# A minibinder against a GNAT family acetyltransferase

The target was a GNAT family N-acetyltransferase from Paenibacillaceae. Its site for the binder was a helical surface mixing aliphatic and aromatic side chains with polar and acidic ones.

Target sequence: MSKELCGYICREDSDFSRCMTFLLETRRTADPGLRTEDAYAAMLRVLTYGALFRVEDERGEIAGLAGYTIGSPHQEYEDREVAYVEYCLAPVSRHGTSFFLKGLGMLVRTIQERHADVEWLSLAAAEDHPRNNRLYSKFARRIGRIEHPRMSMNVYAAPIEDVAKYTAKFD

Starting minibinder, 68 residues: MRNEKAMETYLVKKLLYDAIKIKLNMEKDEEKKKEYKKRLKKLKKELKEIKDNELSEEEIEEINSIIK

Predicted starting complex, target first:
Amino acid sequence: MSKELCGYICREDSDFSRCMTFLLETRRTADPGLRTEDAYAAMLRVLTYGALFRVEDERGEIAGLAGYTIGSPHQEYEDREVAYVEYCLAPVSRHGTSFFLKGLGMLVRTIQERHADVEWLSLAAAEDHPRNNRLYSKFARRIGRIEHPRMSMNVYAAPIEDVAKYTAKFD
Amino acid sequence: MRNEKAMETYLVKKLLYDAIKIKLNMEKDEEKKKEYKKRLKKLKKELKEIKDNELSEEEIEEINSIIK
């Protein structure tokens, strides 16, 4: 029986170490605009207000990661019916494949299992990142904008059950 | 030359330390608070050992600029 991708919530210190090493190495090519201090700040928010999720391949190697928070940063994490995807990362070799939507499906199911009160999935794309804006528009609606001196963001949201339905066809 | 492995290890452990410290300040459950305090004590010792034995002052200043 062939092995498939598996998703896990990081729980042990070694899980976090593996994921952070993956992040620091992989972001150099897959997200070269991300500064190390920005990655640190994002992961601090994830570890404080949410959880770090990883996808492993059949060999147990990390294939991608996603960090989410309960509540959104622009609402001071008080909107606890919202799960906000703070950051996600995969190697360039997985870009342009079904990997993102497969990973999103695993993440959404995991969030639903862990957080019964979550009703919405939300995430943001940089205004000048046409690929992510097109991708997110397939399963969510643009609901707002965060203005920032370095990078303004388009905010997307959808009912989490609708995202689960959309991604189920990529399982 | 730079000890990039030790710098990455320090950054990861510092990240965990900072997150758990924030969580401890928000936590109301005494059993979870005890667990957080135990983890913080272990992490603090490990951070000190890496800082004292594996990192230069320049590497420490670079790390501090990242976490500020």
């Amino acid at each position: 029986m062939s092995k498939e991708l598996c998703g896990y919530i990081c729980r042990e210190d070694s899980d976090f170490s593996r994921c952070m090493t993956f992040l620091l190495e992989t972001r150099r090519t897959a997200d070269p605009g991300l500064r190390t201090e920005d990655a640190y700040a994002a992961m601090l928010r994830v570890l404080t207000y949410g959880a770090l999720f990883r996808v492993e391949d059949e060999r147990g190697e990390i294939a991608g990661l996603a960090g989410y928070t309960i509540g959104s940063p622009h609402q001071e994490y008080e909107d606890r019916e919202v799960a906000y995807v703070e950051y996600c990362l995969a190697p360039v070799s997985r870009h342009g494949t079904s990997f993102f939507l497969k990973g999103l499906g695993m993440l959404v199911r995991t969030i639903q299992e862990r957080h019964a009160d979550v009703e919405w999935l939300s995430l943001a794309a940089a205004e000048d990142h046409p690929r992510n804006n097109r991708l997110y528009s397939k399963f969510a609606r643009r609901i707002g904008r965060i203005e920032h001196p370095r990078m303004s963001m388009n905010v997307y949201a959808a009912p989490i059950e609708d995202v689960a339905k959309y991604t189920a066809k990529f399982d | 030359m730079r000890n990039e492995k030790a710098m990455e290890t320090y950054l990861v452990k510092k990240l965990l330390y900072d997150a758990i410290k924030i969580k401890l300040n928000m936590e109301k459950d005494e059993e979870k608070k005890k667990e957080y305090k135990k983890r913080l004590k272990k992490l603090k010792k490990e951070l000190k050992e890496i800082k004292d034995n594996e990192l230069s002052e320049e590497e420490i200043e670079e790390i501090n600029s990242i976490i500020k």

The binder's first helix supplied most of the interface, with Leu15 lying against target Met20, Tyr40, Met43, Leu44 and Leu47. The second helix added a salt bridge from Arg39 to target Asp13, and the third reached target Thr36, Glu37 and Tyr40. All structures and binding effects were computed, not measured.

## The first helix and its supporting helices

With methionine in place of Lys23, in the first helix, predicted binding fell far short of the starting design's. The lysine had hydrogen-bonded to the backbone of target Leu47 while resting on target Thr48. Methionine kept the packing but had no donor for the bond, which probably explained the loss.

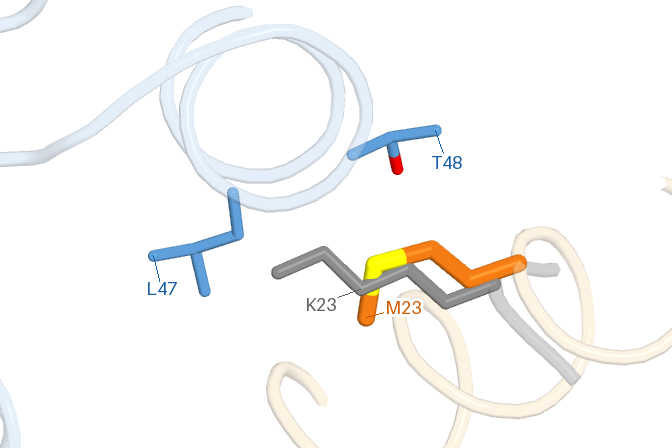
Methionine (orange) in place of Lys23 (gray), with target Leu47 and Thr48 in blue. Here and below, any dashes link polar atoms that lie close in one sampled model; the description keeps to bonds found in a majority of the models.

Isoleucine in place of Leu40 seemed to leave predicted affinity where it was. Neither side chain at this second-helix position held a steady contact with the target. Binder Arg39 lost its salt bridge, among other shifts, at no evident net cost.

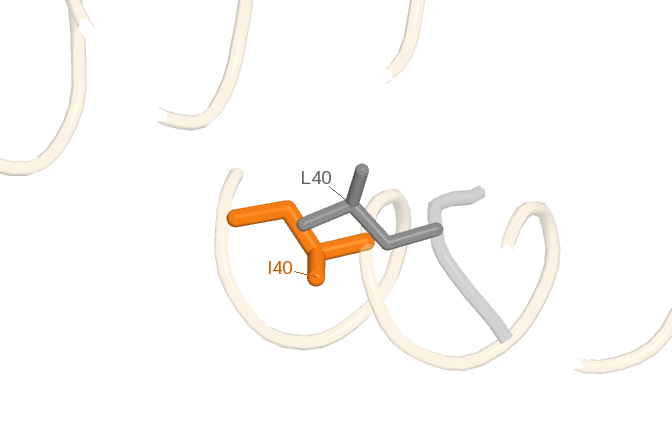
Isoleucine in place of Leu40, with no target residue near enough to show.

Modelled engagement of the target waned sharply with tyrosine in place of Asp18. The first-helix aspartate had hydrogen-bonded to target Tyr40, whereas the new ring only grazed target Leu44. The backbone hydrogen bonds from binder Lys14 and Leu15 to target Tyr40 also vanished, suggesting that the ring disrupted a small polar network.

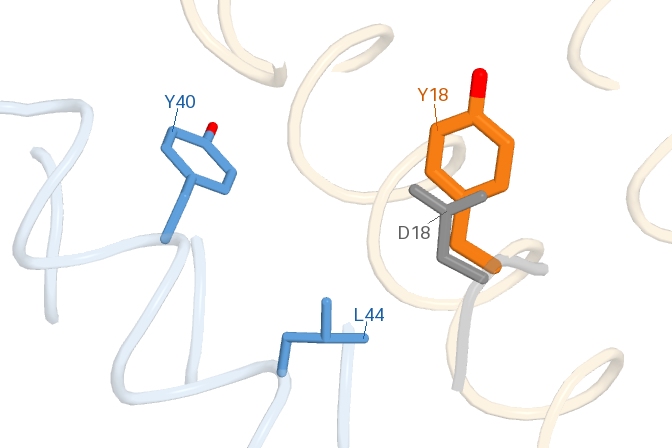
Tyrosine in place of Asp18, beside target Tyr40 and Leu44.

With tyrosine in place of Ile67, in the third helix, the design was predicted to rank below the running best as a binder. Both residues leaned on target Tyr40, so the contacts gave no explanation, though the larger side chain may have fitted poorly.

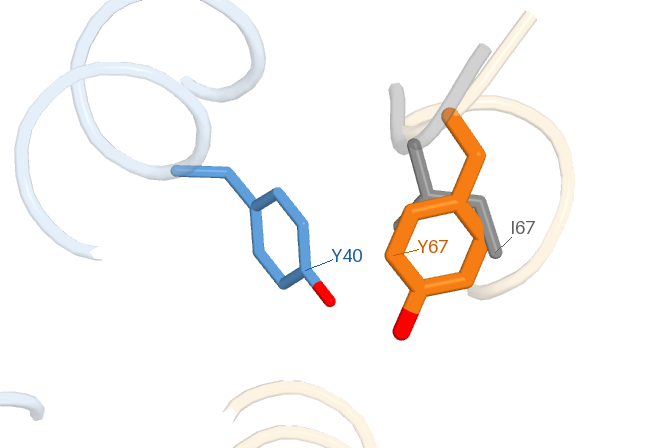
Tyrosine in place of Ile67, beside target Tyr40.

Arginine in place of Lys23 gave a computed grip neither tighter nor looser than before. Arginine retained the bond to the backbone of target Leu47 and added bonds to the backbones of target Thr48 and Gly50. Set beside methionine, this implied that a donor mattered here, while extra bonds added little.

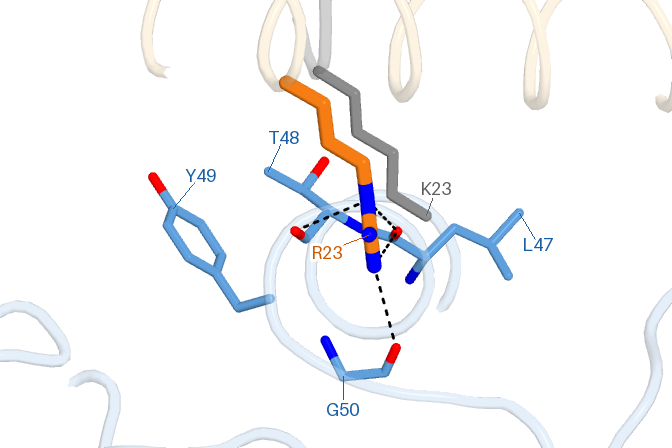
Arginine in place of Lys23, with target Leu47, Thr48, Tyr49 and Gly50.

The design with glycine in place of Asp18 underperformed the running best in predicted binding. Glycine gave up the hydrogen bond to target Tyr40 and scarcely reached target Leu44. Since both a large and a minimal replacement had suffered, the carboxylate itself appeared useful, although glycine may also have destabilized the helix.

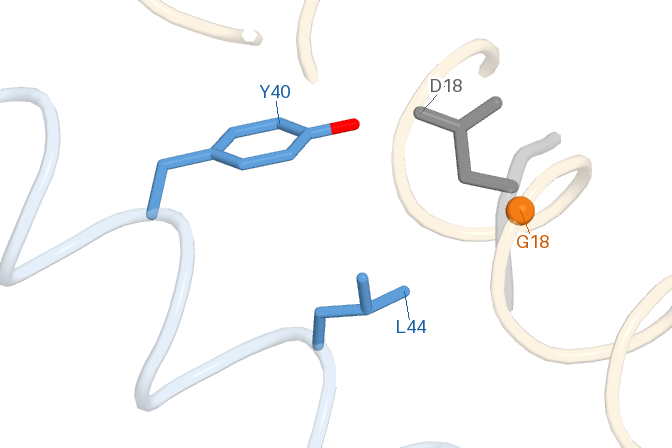
Glycine in place of Asp18, near target Tyr40 and Leu44.

## Packing along the interface

Tyrosine in place of Val12 appeared to lower modelled affinity. It occupied the valine's first-helix position against target Ser17 and Met20, but binder Lys14, Leu15 and Leu16 lost contact with target Tyr40, Met20 and Asp13, respectively. The ring's bulk may have displaced its neighbours.

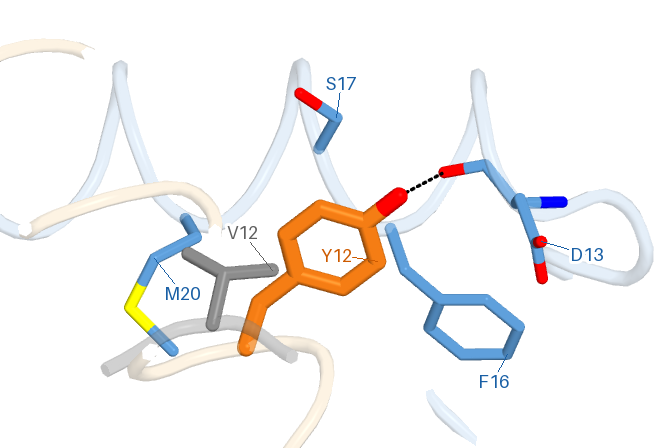
Tyrosine in place of Val12, with target Asp13, Phe16, Ser17 and Met20.

Predicted engagement persisted essentially unchanged with phenylalanine in place of Met26. Methionine, late in the first helix, had rested on target Tyr49, which phenylalanine merely brushed. Either that packing mattered little, or new contacts from binder Glu8 to target Thr21 and binder Val12 to target Phe16 compensated.

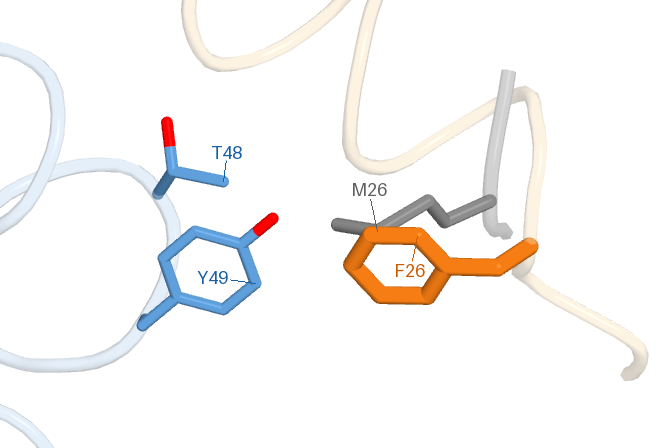
Phenylalanine in place of Met26, near target Thr48 and Tyr49.

With alanine in place of Leu16, the design ranked far below the running best in predicted binding. Leucine had extended from the first helix to target Asp13 and Phe16, but alanine made no lasting contact. A methyl group was presumably too short to cover the target's aromatic ring.

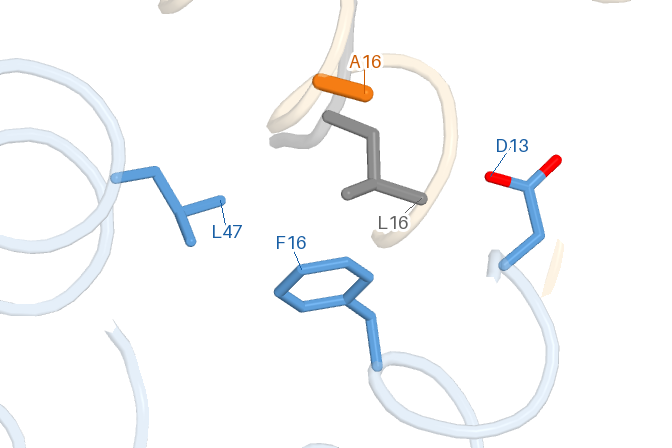
Alanine in place of Leu16, with target Asp13, Phe16 and Leu47.

Glycine in place of Ile66 left the modelled grip about as tight as before. Third-helix packing against target Thr36, Glu37 and Tyr40 gave way to a hydrogen bond between the backbones of the glycine and target Glu37. The side chain seemed dispensable, perhaps because this bond offset its removal.

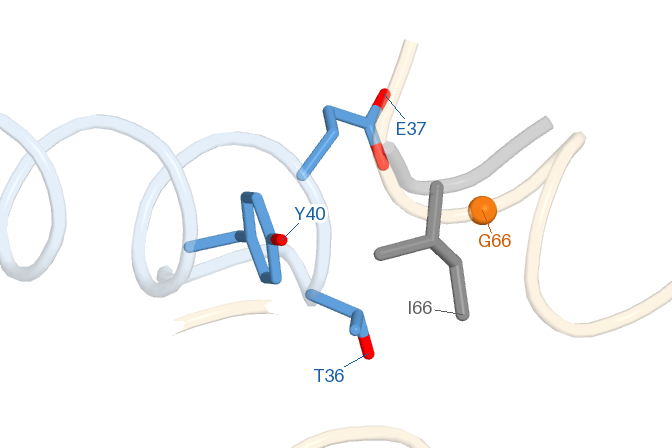
Glycine in place of Ile66, with target Thr36, Glu37 and Tyr40.

The design with serine in place of Ala19 outperformed the running best in predicted binding. From the first helix, alanine had touched target Leu47, and serine reached target Thr48 as well. A small polar side chain may have suited this partly polar spot, although contacts also shifted at binder Glu8, Val12, Leu15 and Leu16. The mutation was carried forward, and this design replaced the starting one as the running best.

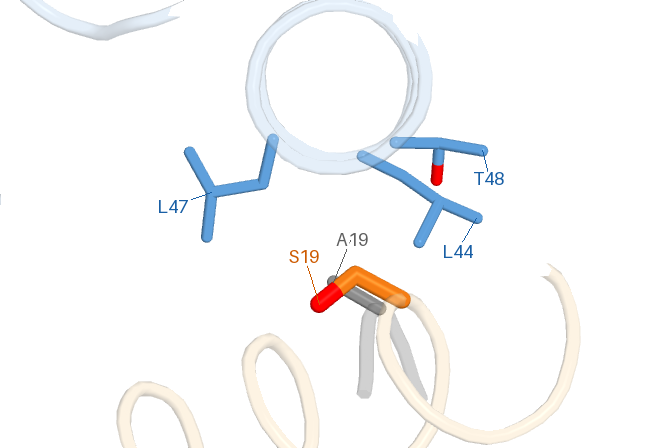
Serine in place of Ala19, with target Leu44, Leu47 and Thr48.

## Around target Tyr40

Arginine in place of Ile67 seemed to leave computed affinity lower than that of the new running best. Like isoleucine and tyrosine, it lay against target Tyr40. The contacts again offered no reason, but both replacements were larger than isoleucine, hinting at limited room.

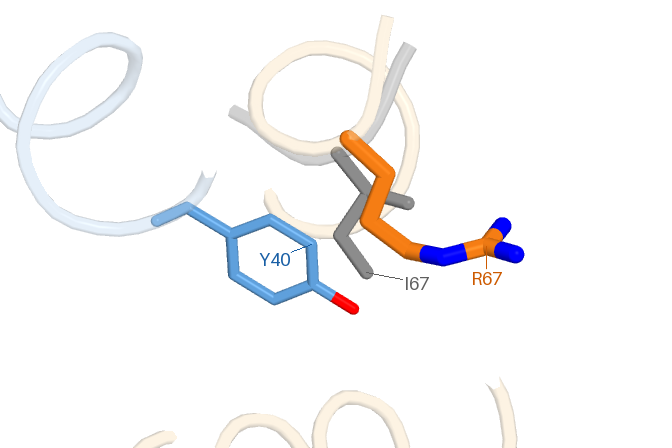
Arginine in place of Ile67, beside target Tyr40.

Predicted engagement waned greatly with leucine in place of Lys14. This first-helix position kept its backbone hydrogen bond to target Tyr40, and no contact was lost elsewhere, so the contacts did not account for the decline.

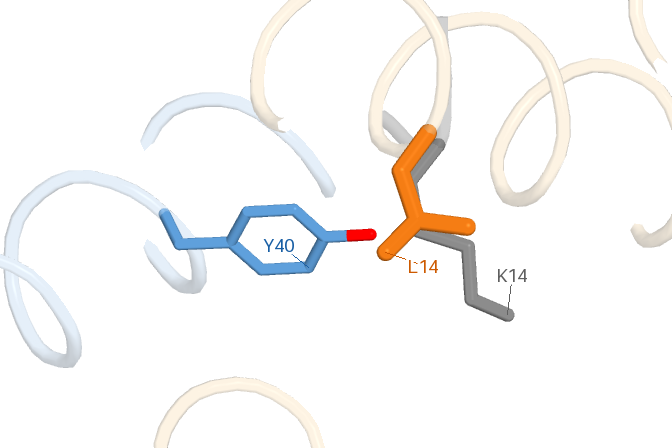
Leucine in place of Lys14, beside target Tyr40.

With threonine in place of Ile67, the design was predicted to rank above the running best as a binder. Threonine still met target Tyr40, while binder Leu16 regained target Asp13 and binder Asp18 settled against target Leu44. Branched like isoleucine but smaller, it may have let the first helix seat more closely, consistent with the penalties for tyrosine and arginine. It joined Ser19 in the running best.

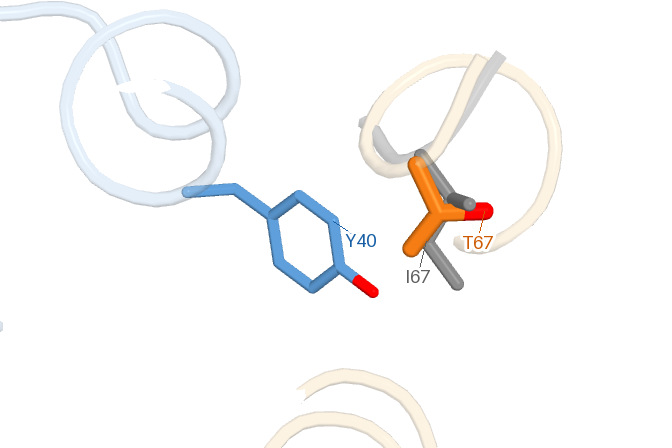
Threonine in place of Ile67, beside target Tyr40.

Phenylalanine in place of Leu11 made the computed grip looser than before. The first-helix leucine had touched only target Tyr40, and the ring added target Met20 and Thr36. However, binder Leu15 lost its backbone bond to target Tyr40, and binder Asp18 parted from target Leu44. Broader packing apparently came at the expense of the neighbouring fit.

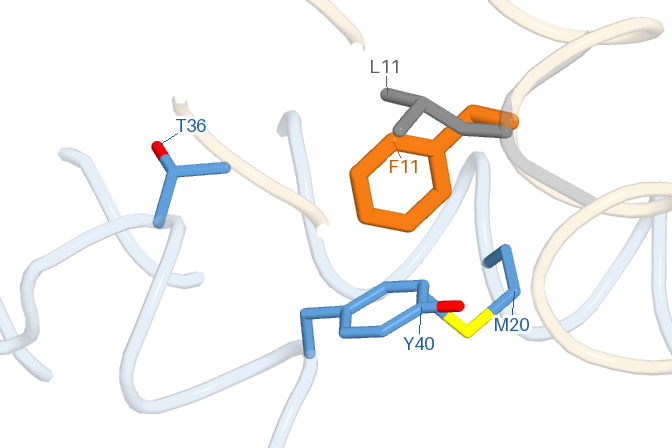
Phenylalanine in place of Leu11, with target Met20, Thr36 and Tyr40.

With isoleucine in place of Leu15, predicted binding paralleled that of the running best. Isoleucine kept target Tyr40, Met43 and Leu47 and exchanged target Leu44 for Met20, while the backbone bonds to target Tyr40 disappeared. This hydrophobic patch seemed to accept either isomer, and leucine was retained.

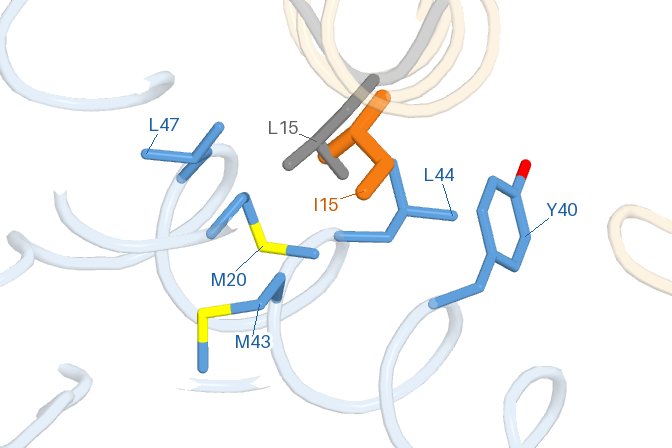
Isoleucine in place of Leu15, among target Met20, Tyr40, Met43, Leu44 and Leu47.

## The loop and the flanks of the first helix

Threonine in place of Glu27 appeared to leave modelled affinity where it was. Neither residue engaged the target steadily from this loop position, which probably explained why removing the charge mattered little.

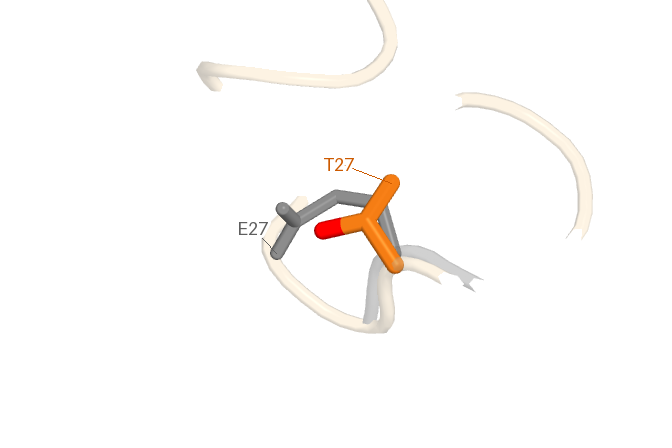
Threonine in place of Glu27, with no target residue near enough to show.

Computed engagement fell steeply with proline in place of Lys14. The backbone bond to target Tyr40 was lost, as was the contact of binder Asp18 with target Leu44. Proline lacks an amide hydrogen and may have distorted the helix. Yet leucine had kept the bond and also fared badly, so the lysine probably contributed something the contacts did not reveal.

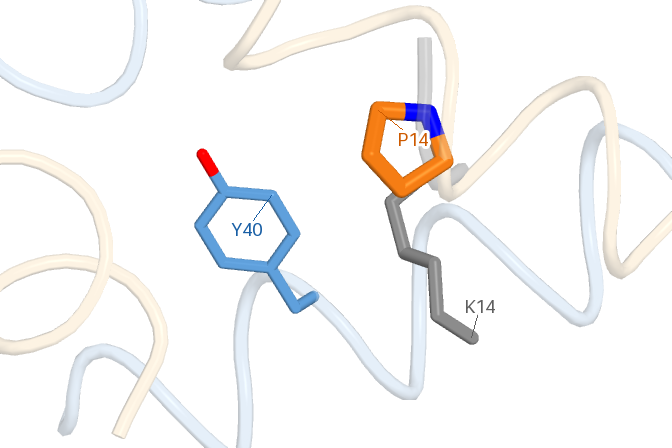
Proline in place of Lys14, near target Tyr40.

Isoleucine in place of Lys13 left the predicted grip no tighter or looser. The lysine had only skimmed target Asp13, and isoleucine formed no persistent contact. The opposite charges had apparently been too loosely paired to contribute much, and the mutation was not kept.

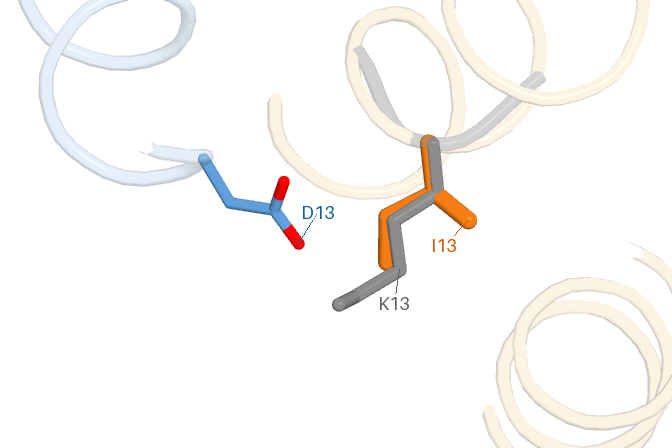
Isoleucine in place of Lys13, near target Asp13.

## The interface as a whole

The best design combined serine in place of Ala19 with threonine in place of Ile67. It was predicted to bind far better than the starting design, and its interface was modelled with confidence.

Final sequence: MRNEKAMETYLVKKLLYDSIKIKLNMEKDEEKKKEYKKRLKKLKKELKEIKDNELSEEEIEEINSITK

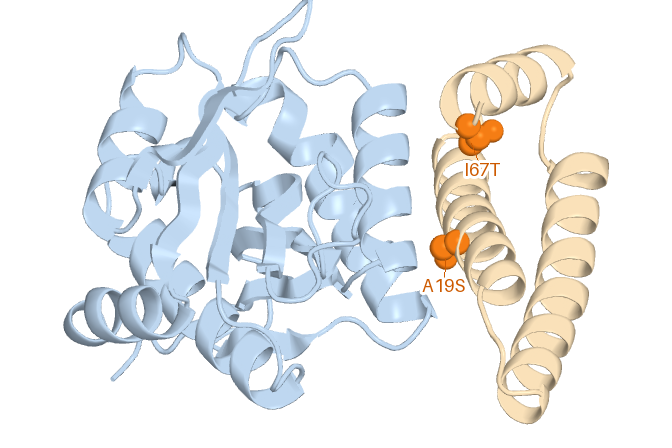
The final complex, with the target pale blue, the binder pale orange, and binder Ser19 and Thr67 as orange spheres.

The predictions favored a first helix that combined aliphatic packing with well-placed polar groups. On the binder, this meant leucine or isoleucine at position 15 for the hydrophobic patch, leucine at 16 to reach target Phe16, and leucine and valine at 11 and 12. Aspartate was preferred at 18 for target Tyr40, and lysine or arginine at 23 for the backbone of target Leu47. Small hydroxyl-bearing residues did best at 19 and 67, and lysine was worth keeping at 14.

The predictions disfavored aromatic rings at binder positions 11, 12 and 18, large residues at 67, truncation at 16 or 18, loss of the donor at 23, and leucine or proline at 14. Positions 13, 26, 27, 40 and 66 each tolerated the one replacement tried. Additional contacts alone did not ensure stronger predicted binding.